# Reviewing a minibinder against the antitoxin HicB

A tryptophan on a β-strand is the most distinctive residue of this site on the antitoxin HicB from Sanguibacter, offering a broad aromatic face among smaller side chains.

Target sequence: MTLYTADAVRDGRWWLLTVDGVGATQSRSLKDAPDAVRGLVSAMQDVDPSTVEVTIHPQIGTDLLEHVEAARESVVRAARLQADAAAQSRAAARELLSIGLTGKDIATILDVSPQRVSQLLAS

Starting minibinder, 67 residues: MSAEELILRVGRGGRPRFVELAIAAVRRDPELRREAERVLRRARTPGGIEEAKAFMIKLASVEYLRQ

In silico complex, binder last:
Amino acid sequence: MTLYTADAVRDGRWWLLTVDGVGATQSRSLKDAPDAVRGLVSAMQDVDPSTVEVTIHPQIGTDLLEHVEAARESVVRAARLQADAAAQSRAAARELLSIGLTGKDIATILDVSPQRVSQLLAS
Amino acid sequence: MSAEELILRVGRGGRPRFVELAIAAVRRDPELRREAERVLRRARTPGGIEEAKAFMIKLASVEYLRQ
């Protein structure tokens, strides 16, 4: 099993796929690119396509790549913050219960439904 | 039909860099030109289309590696 890396550059409605030292091919989509590259490697080096492992590197520019990474990081941070907020609400609900408040009072204080208080306390 | 015309026919889809590499290859190498005329002429047959596709990859790859 040999690993090959292909650079994918958008060229009109196609992706131009190049493998250094091997050659070039194309595909309509990045999803289809690994199969196209296996065909390229098989043909140029006379090997079974099933022995070819492929990684596709889309060349979309440094600025756009940075924007994509920032967006992905923002999604991760939002998910973490949401989990932290749930944990804090659970802890607050437990403390209020421990001082004798009813679930109805806890729901009012936390500004959530009584059903949500039940979920917080059952965890 | 010239090698260039056969390449354009087999590589339908506008002017992608892939087709341009293949055309450059046959313009540079008379043996590739002759082989292209043999192989790509058969692209209309079921047995010939796969050979033609593989040959297009060879042409583009030869030119890519030269650059």

All structures and binding outcomes here are computed predictions, and none has been measured. Each step makes one swap in the current lead, the best design so far. The first lead is the starting design, which the model cannot place reliably on the target.

## Step 1: F18S

Relative to the current lead, F18S in the binder's second helix is predicted to disfavor complex formation. The swap trades an aromatic ring for a small hydroxyl side chain. Neither version has a dependable position on the target, so contacts cannot explain the loss. Phe18 stays.

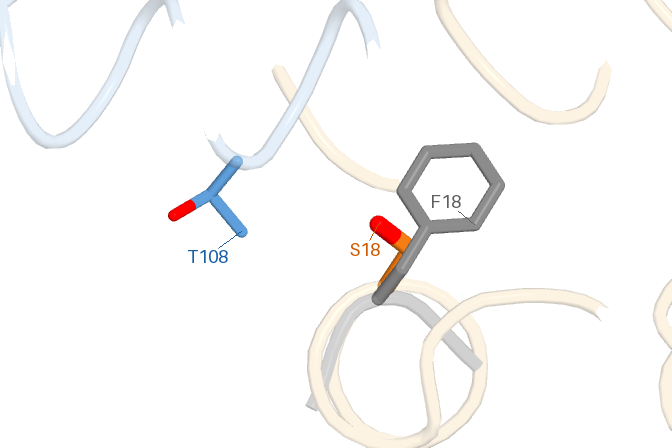
F18S near target Thr108, with the old binder laid onto the new pose, the old side chain gray, the new one orange and the target residue blue. In every panel, a dashed line is a polar contact in that particular model; the text follows the consensus of the predictions, so the two can differ.

## Step 2: Y64T

Y64T, in the fourth helix, is expected to make a looser binder than the current lead. Threonine keeps a hydroxyl but gives up the ring and much of the reach. With the docking uncertain both before and after, the cost cannot be traced to a target residue. Tyr64 stays.

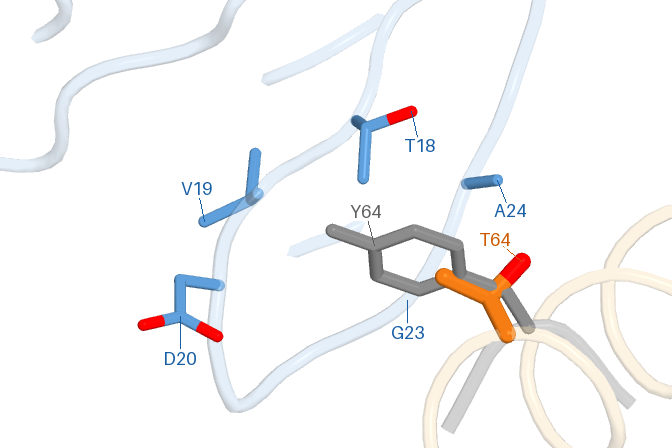
Y64T with target Thr18, Val19, Asp20, Gly23 and Ala24.

## Step 3: L65T

One position further along the binder, L65T decreases predicted affinity. Threonine is smaller, more polar and less suited to a helix than leucine, but neither design docks clearly enough to show which difference matters. The swap is dropped.

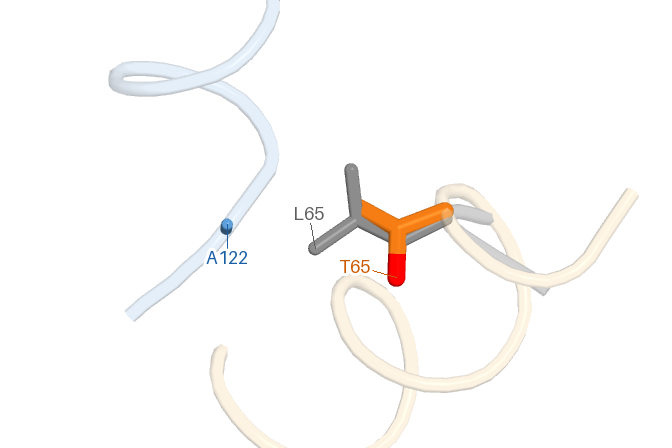
L65T near target Ala122, with the old binder laid onto the new pose.

## Step 4: I57W

The model suggests that I57W, also in the fourth helix, leaves affinity lower than before. A large indole replaces a compact branched side chain, and the binder's placement remains unresolved, leaving no contacts to interpret. The starting design is still the lead.

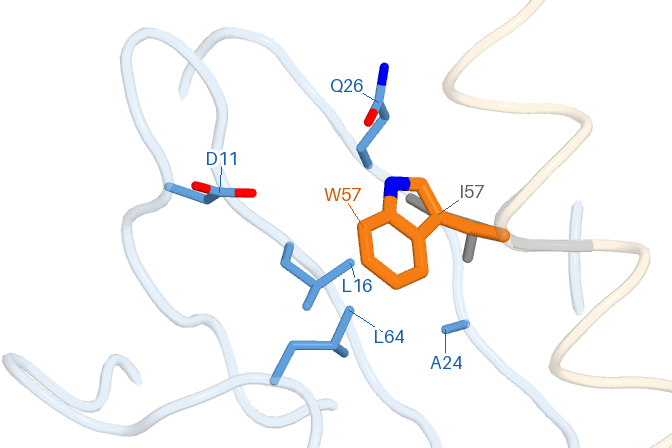
I57W with target Asp11, Leu16, Ala24 and Gln26, the old binder laid onto the new pose.

## Step 5: R15S

The predicted effect of R15S, in the loop before the binder's second helix, is strongly favorable. With Arg15 the binder has no settled position, and with Ser15 it has a defined one. The serine hydrogen-bonds to target Asp11, lies against Asp11 and Gln26, and makes a backbone hydrogen bond to Gln26.

Arginine might look like the natural partner for an aspartate, but a short polar side chain probably lets the loop come close enough for its backbone to engage the target. R15S is carried forward.

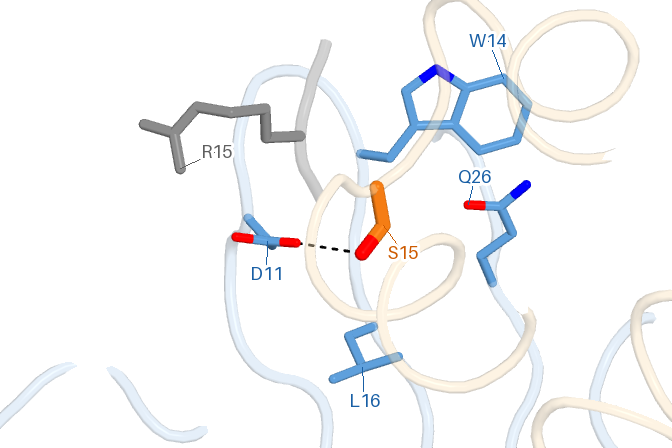
R15S with target Asp11, Trp14, Leu16 and Gln26, the old binder laid onto the new pose.

## Step 6: Y64D

Compared with the current lead, Y64D is predicted to strongly disfavor complex formation. Binder Tyr64 rests on target Thr18 and Gly23, whereas the Asp64 variant no longer docks reliably. Glycine leaves its backbone open for a flat ring to cover, a job that a short, charged side chain probably does poorly. Tyr64 stays.

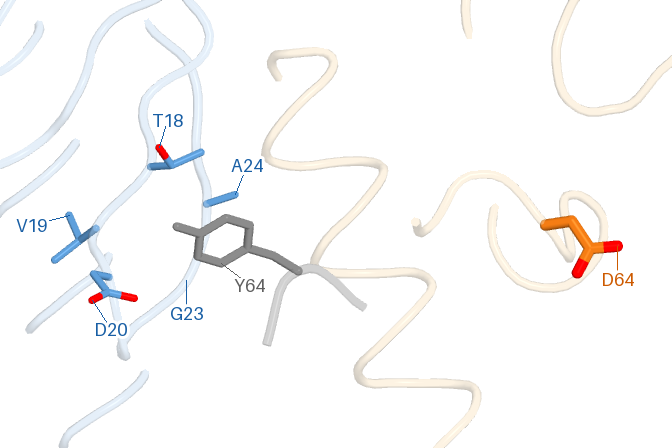
Y64D laid onto the earlier design's pose, with target Thr18, Asp20 and Gly23.

## Step 7: Y64W

Y64W is expected to give a looser binder than the current lead. Tryptophan covers target Thr18 and Gly23 just as tyrosine does, so the contacts alone do not explain the decline. Being aromatic is apparently not enough, and the larger ring system may fit this patch less well. The lead is unchanged.

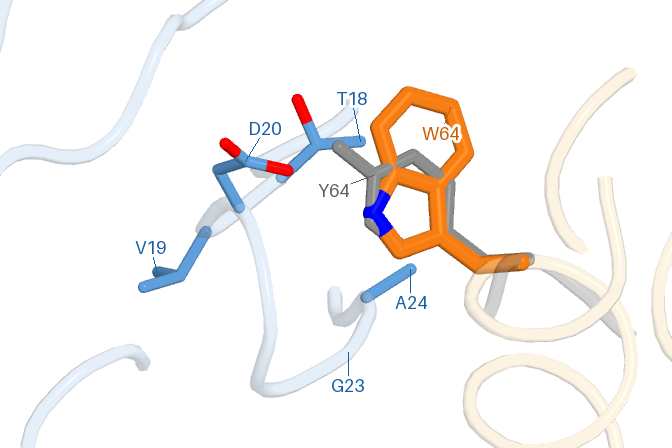
Y64W with target Thr18, Val19, Asp20, Gly23 and Ala24.

## Step 8: A60F

Within the binder's fourth helix, A60F sharply decreases predicted affinity. Ala60 only grazes target Ala24, and with phenylalanine there the model cannot place the binder with confidence. A light contact can look like a cavity waiting to be filled, but here the helix probably runs too close to the target strand to admit a ring. Ala60 stays.

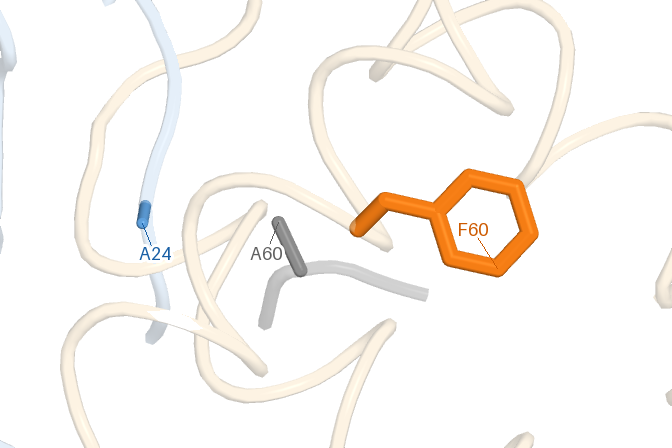
A60F laid onto the earlier design's pose, beside target Ala24.

## Step 9: L21R

The model suggests that L21R, in the second helix, leaves affinity about where it was. Binder Leu21 brushes target Ala24, and the longer arginine reaches Leu16 and Thr18 as well, all just as lightly. The position appears to sit on the rim of the interface, where a charge can stay in water. The lead keeps Leu21.

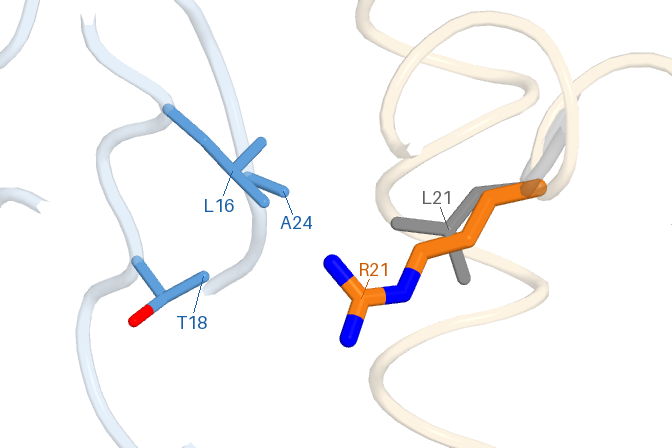
L21R with target Leu16, Thr18 and Ala24.

## Step 10: S15N

The computed effect of S15N on binding is strongly unfavorable. Like serine, asparagine hydrogen-bonds to target Asp11 and touches Gln26, but its packing shifts from Asp11 to target Trp14 and the backbone bond to Gln26 disappears.

The rest of the binder's loop region suffers too. Gly13 loses its backbone hydrogen bond to target Trp14, Pro16 leaves Asp11, and Arg17 loses its backbone bond to Asp11. Binder Phe18, Ile57 and Lys58 gain contacts with target Ala24, Leu40 and Met44 respectively, without making up the difference. Even modest extra bulk seems to displace the loop, and Ser15 stays.

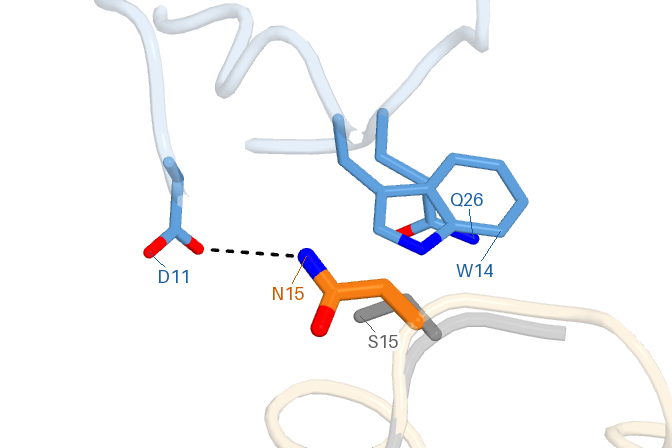
S15N with target Asp11, Trp14 and Gln26, the old binder laid onto the new pose.

## Step 11: S15K

Relative to the current lead, S15K is predicted to greatly disfavor complex formation. Lysine replaces serine's hydrogen bond to target Asp11 with a salt bridge, lies against Asp11 and Trp14, and keeps the backbone bond to Gln26.

That looks attractive locally, yet binder Gly13, Pro16 and Arg17 lose the same contacts as with asparagine, and the same gains appear elsewhere. The repeated pattern suggests that a closely seated loop is worth more than a charge pair. The swap is dropped.

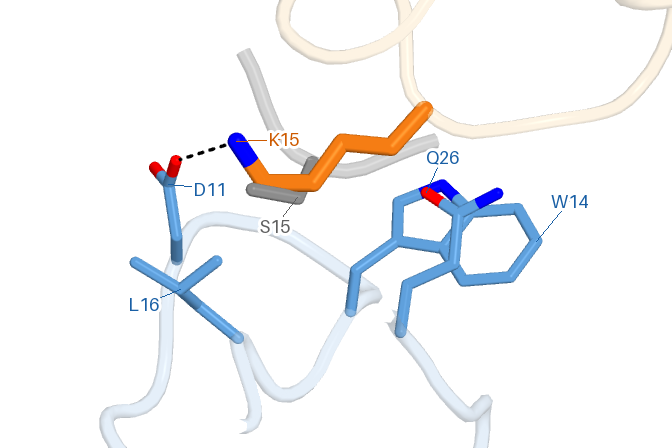
S15K with target Asp11, Trp14, Leu16 and Gln26.

## Step 12: F18Q

F18Q is expected to make a much looser binder than the current lead. Binder Phe18 spans target Leu16, Thr25 and Gln26. Glutamine keeps Thr25 and Gln26 and adds a hydrogen bond to the backbone of Ala24, but gives up Leu16. Next door, binder Arg17 loses its packing and salt bridge with target Asp11. A new polar bond apparently cannot replace a ring that covers leucine and may also steady this end of the helix. Phe18 stays.

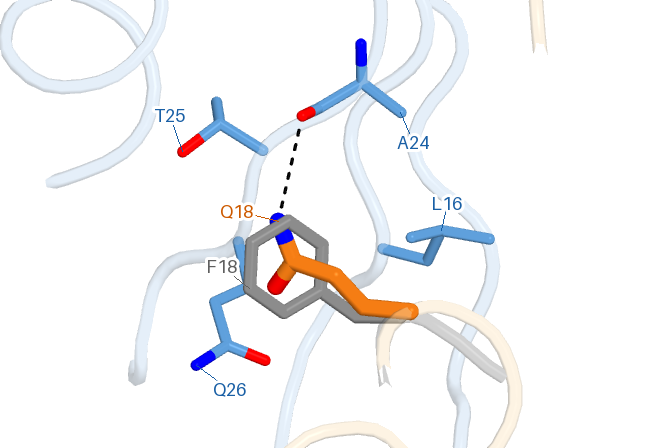
F18Q with target Leu16, Ala24, Thr25 and Gln26.

## Step 13: K58L

In the binder's fourth helix, K58L greatly decreases predicted affinity. Neither lysine nor leucine holds a consistent contact with the target, so direct interactions do not explain the result. The binder does dock differently, perhaps because a new hydrophobic side chain alters its own packing or favors another orientation. Lys58 stays.

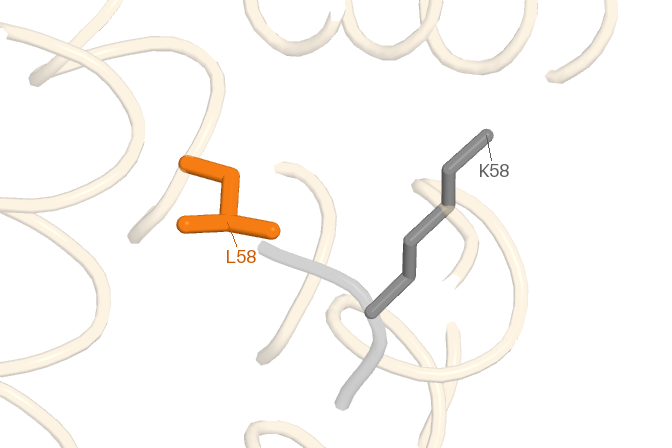
K58L with the old binder laid onto the new pose and no target residue close enough to draw.

## Step 14: S15D

The model suggests that S15D leaves affinity far lower than before. Serine's hydrogen bonds to target Asp11 and Gln26 give way to a complex with no reliable arrangement. Aspartate is bulkier than serine, as are arginine, asparagine and lysine, and its negative charge probably adds repulsion from Asp11. The lead keeps Ser15.

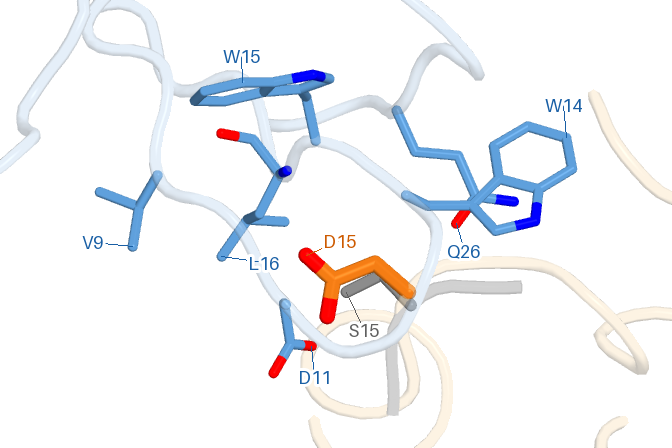
S15D laid onto the earlier design's pose, with target Asp11, Trp14, Leu16 and Gln26.

## Step 15: G14W

The predicted effect of G14W, in the binder's loop, is favorable. Gly14 makes only glancing contact with target Trp14 and Gln26, while the binder's new tryptophan settles against both. The gain plausibly comes from covering the target's indole and the neighboring glutamine with a broad ring. Position 14 thus seems to have room that position 15 lacks. G14W joins R15S in the current lead.

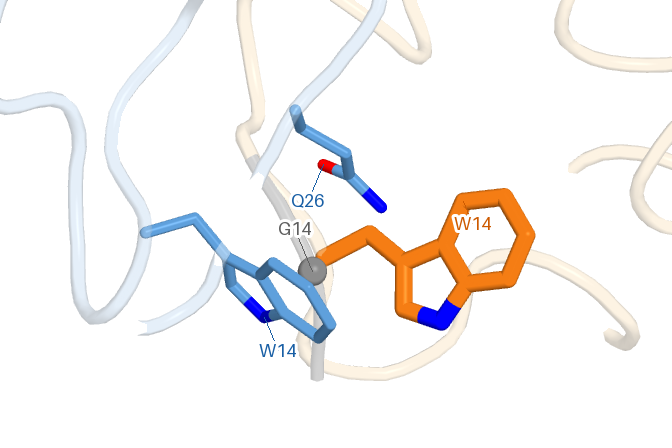
G14W in the binder, with target Trp14 and Gln26.

## Step 16: Y64F

Relative to the current lead, Y64F is predicted to leave complex formation essentially unaffected. Binder Tyr64 lies over target Thr18, Gly23 and Ala24. Phenylalanine keeps Thr18 and Gly23 and exchanges Ala24 for Val19 and Asp20. Set beside the threonine, aspartate and tryptophan variants, this suggests that the six-membered ring matters and the hydroxyl is dispensable. Tyr64 remains in the lead.

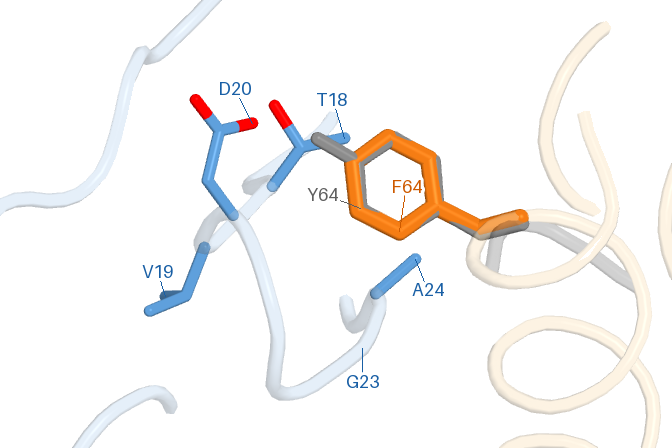
Y64F with target Thr18, Val19, Asp20, Gly23 and Ala24.

## Step 17: I57Y

I57Y is expected to make a far looser binder than the current lead. Binder Ile57 sits against target Thr25, whereas tyrosine merely skims Ala24, Thr25 and Gln26. The binder's Trp14 also loses its packing with the target's Trp14, and binder Phe18 comes away from Gln26, although binder Ser15 gains contact with the target tryptophan. The longer side chain may act as a wedge, disturbing packing well beyond its own position. Ile57 stays.

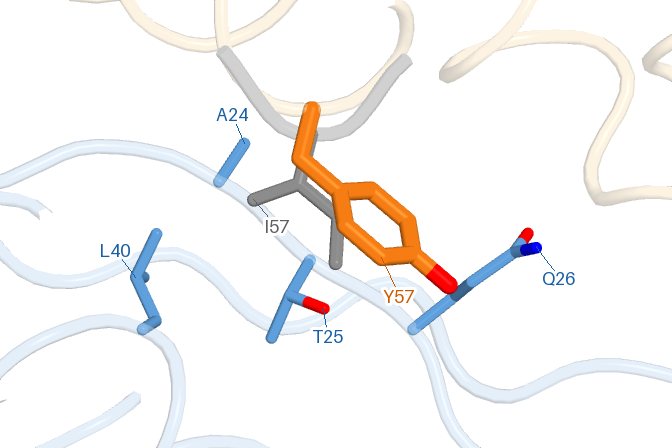
I57Y with target Ala24, Thr25, Gln26 and Leu40.

## Step 18: R17I

Near the start of the binder's second helix, R17I does not appreciably alter predicted affinity. Isoleucine keeps arginine's backbone hydrogen bond to target Asp11 and its packing against Asp11 and Leu16, though binder Ile57 loses contact with target Thr25. Position 17 seems to contribute more through its backbone and nonpolar surface than through charge. The swap is not carried forward.

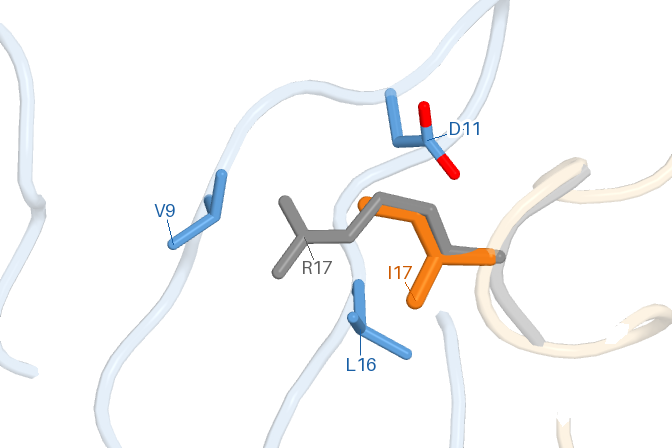
R17I with target Val9, Asp11 and Leu16.

## The resulting design

The best design overall carries G14W and R15S. It is predicted to bind far better than the starting design, and its interface is modelled with confidence.

Final sequence: MSAEELILRVGRGWSPRFVELAIAAVRRDPELRREAERVLRRARTPGGIEEAKAFMIKLASVEYLRQ

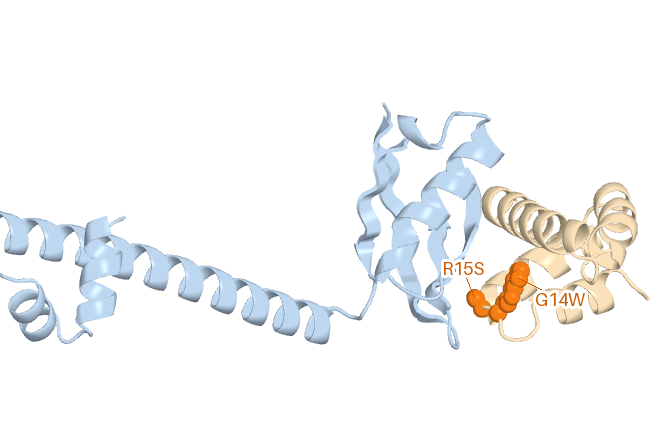
The whole final complex, with the target pale blue, the binder pale orange and the G14W and R15S side chains as orange spheres.

## What this target wants from a binder

The predictions favor a binder whose residues 13 to 18 sit closely against target Asp11, Trp14, Leu16 and Gln26. Backbone hydrogen bonds join binder Gly13 to target Trp14, Ser15 to Gln26 and Arg17 to Asp11, with binder Pro16 also resting on Asp11. Within this stretch, position 15 does best with a small polar serine, position 14 benefits from tryptophan, and position 18 favors phenylalanine over the polar replacements tried. Position 17 accepts arginine or isoleucine.

The binder's fourth helix supplies the rest of the modelled interface. The predictions favor compact isoleucine at 57 against target Thr25, small alanine at 60, and tyrosine or phenylalanine at 64 over target Thr18 and Gly23. Binder Ser61 hydrogen-bonds to the backbone of target Ala24 and touches Gly23 and Met44, though no step varies it. Binder Leu65 covers target Gly21 and Val22.

The predictions argue against larger residues at binder position 15, even ones that pair with target Asp11, and against aromatic bulk at 57 or 60. They also disfavor losing the ring at 18 or 64, enlarging it at 64, and replacing Lys58 with leucine, despite that lysine's lack of a steady partner. On this target, a new contact appears worthwhile only when the loop and the existing packing stay in place.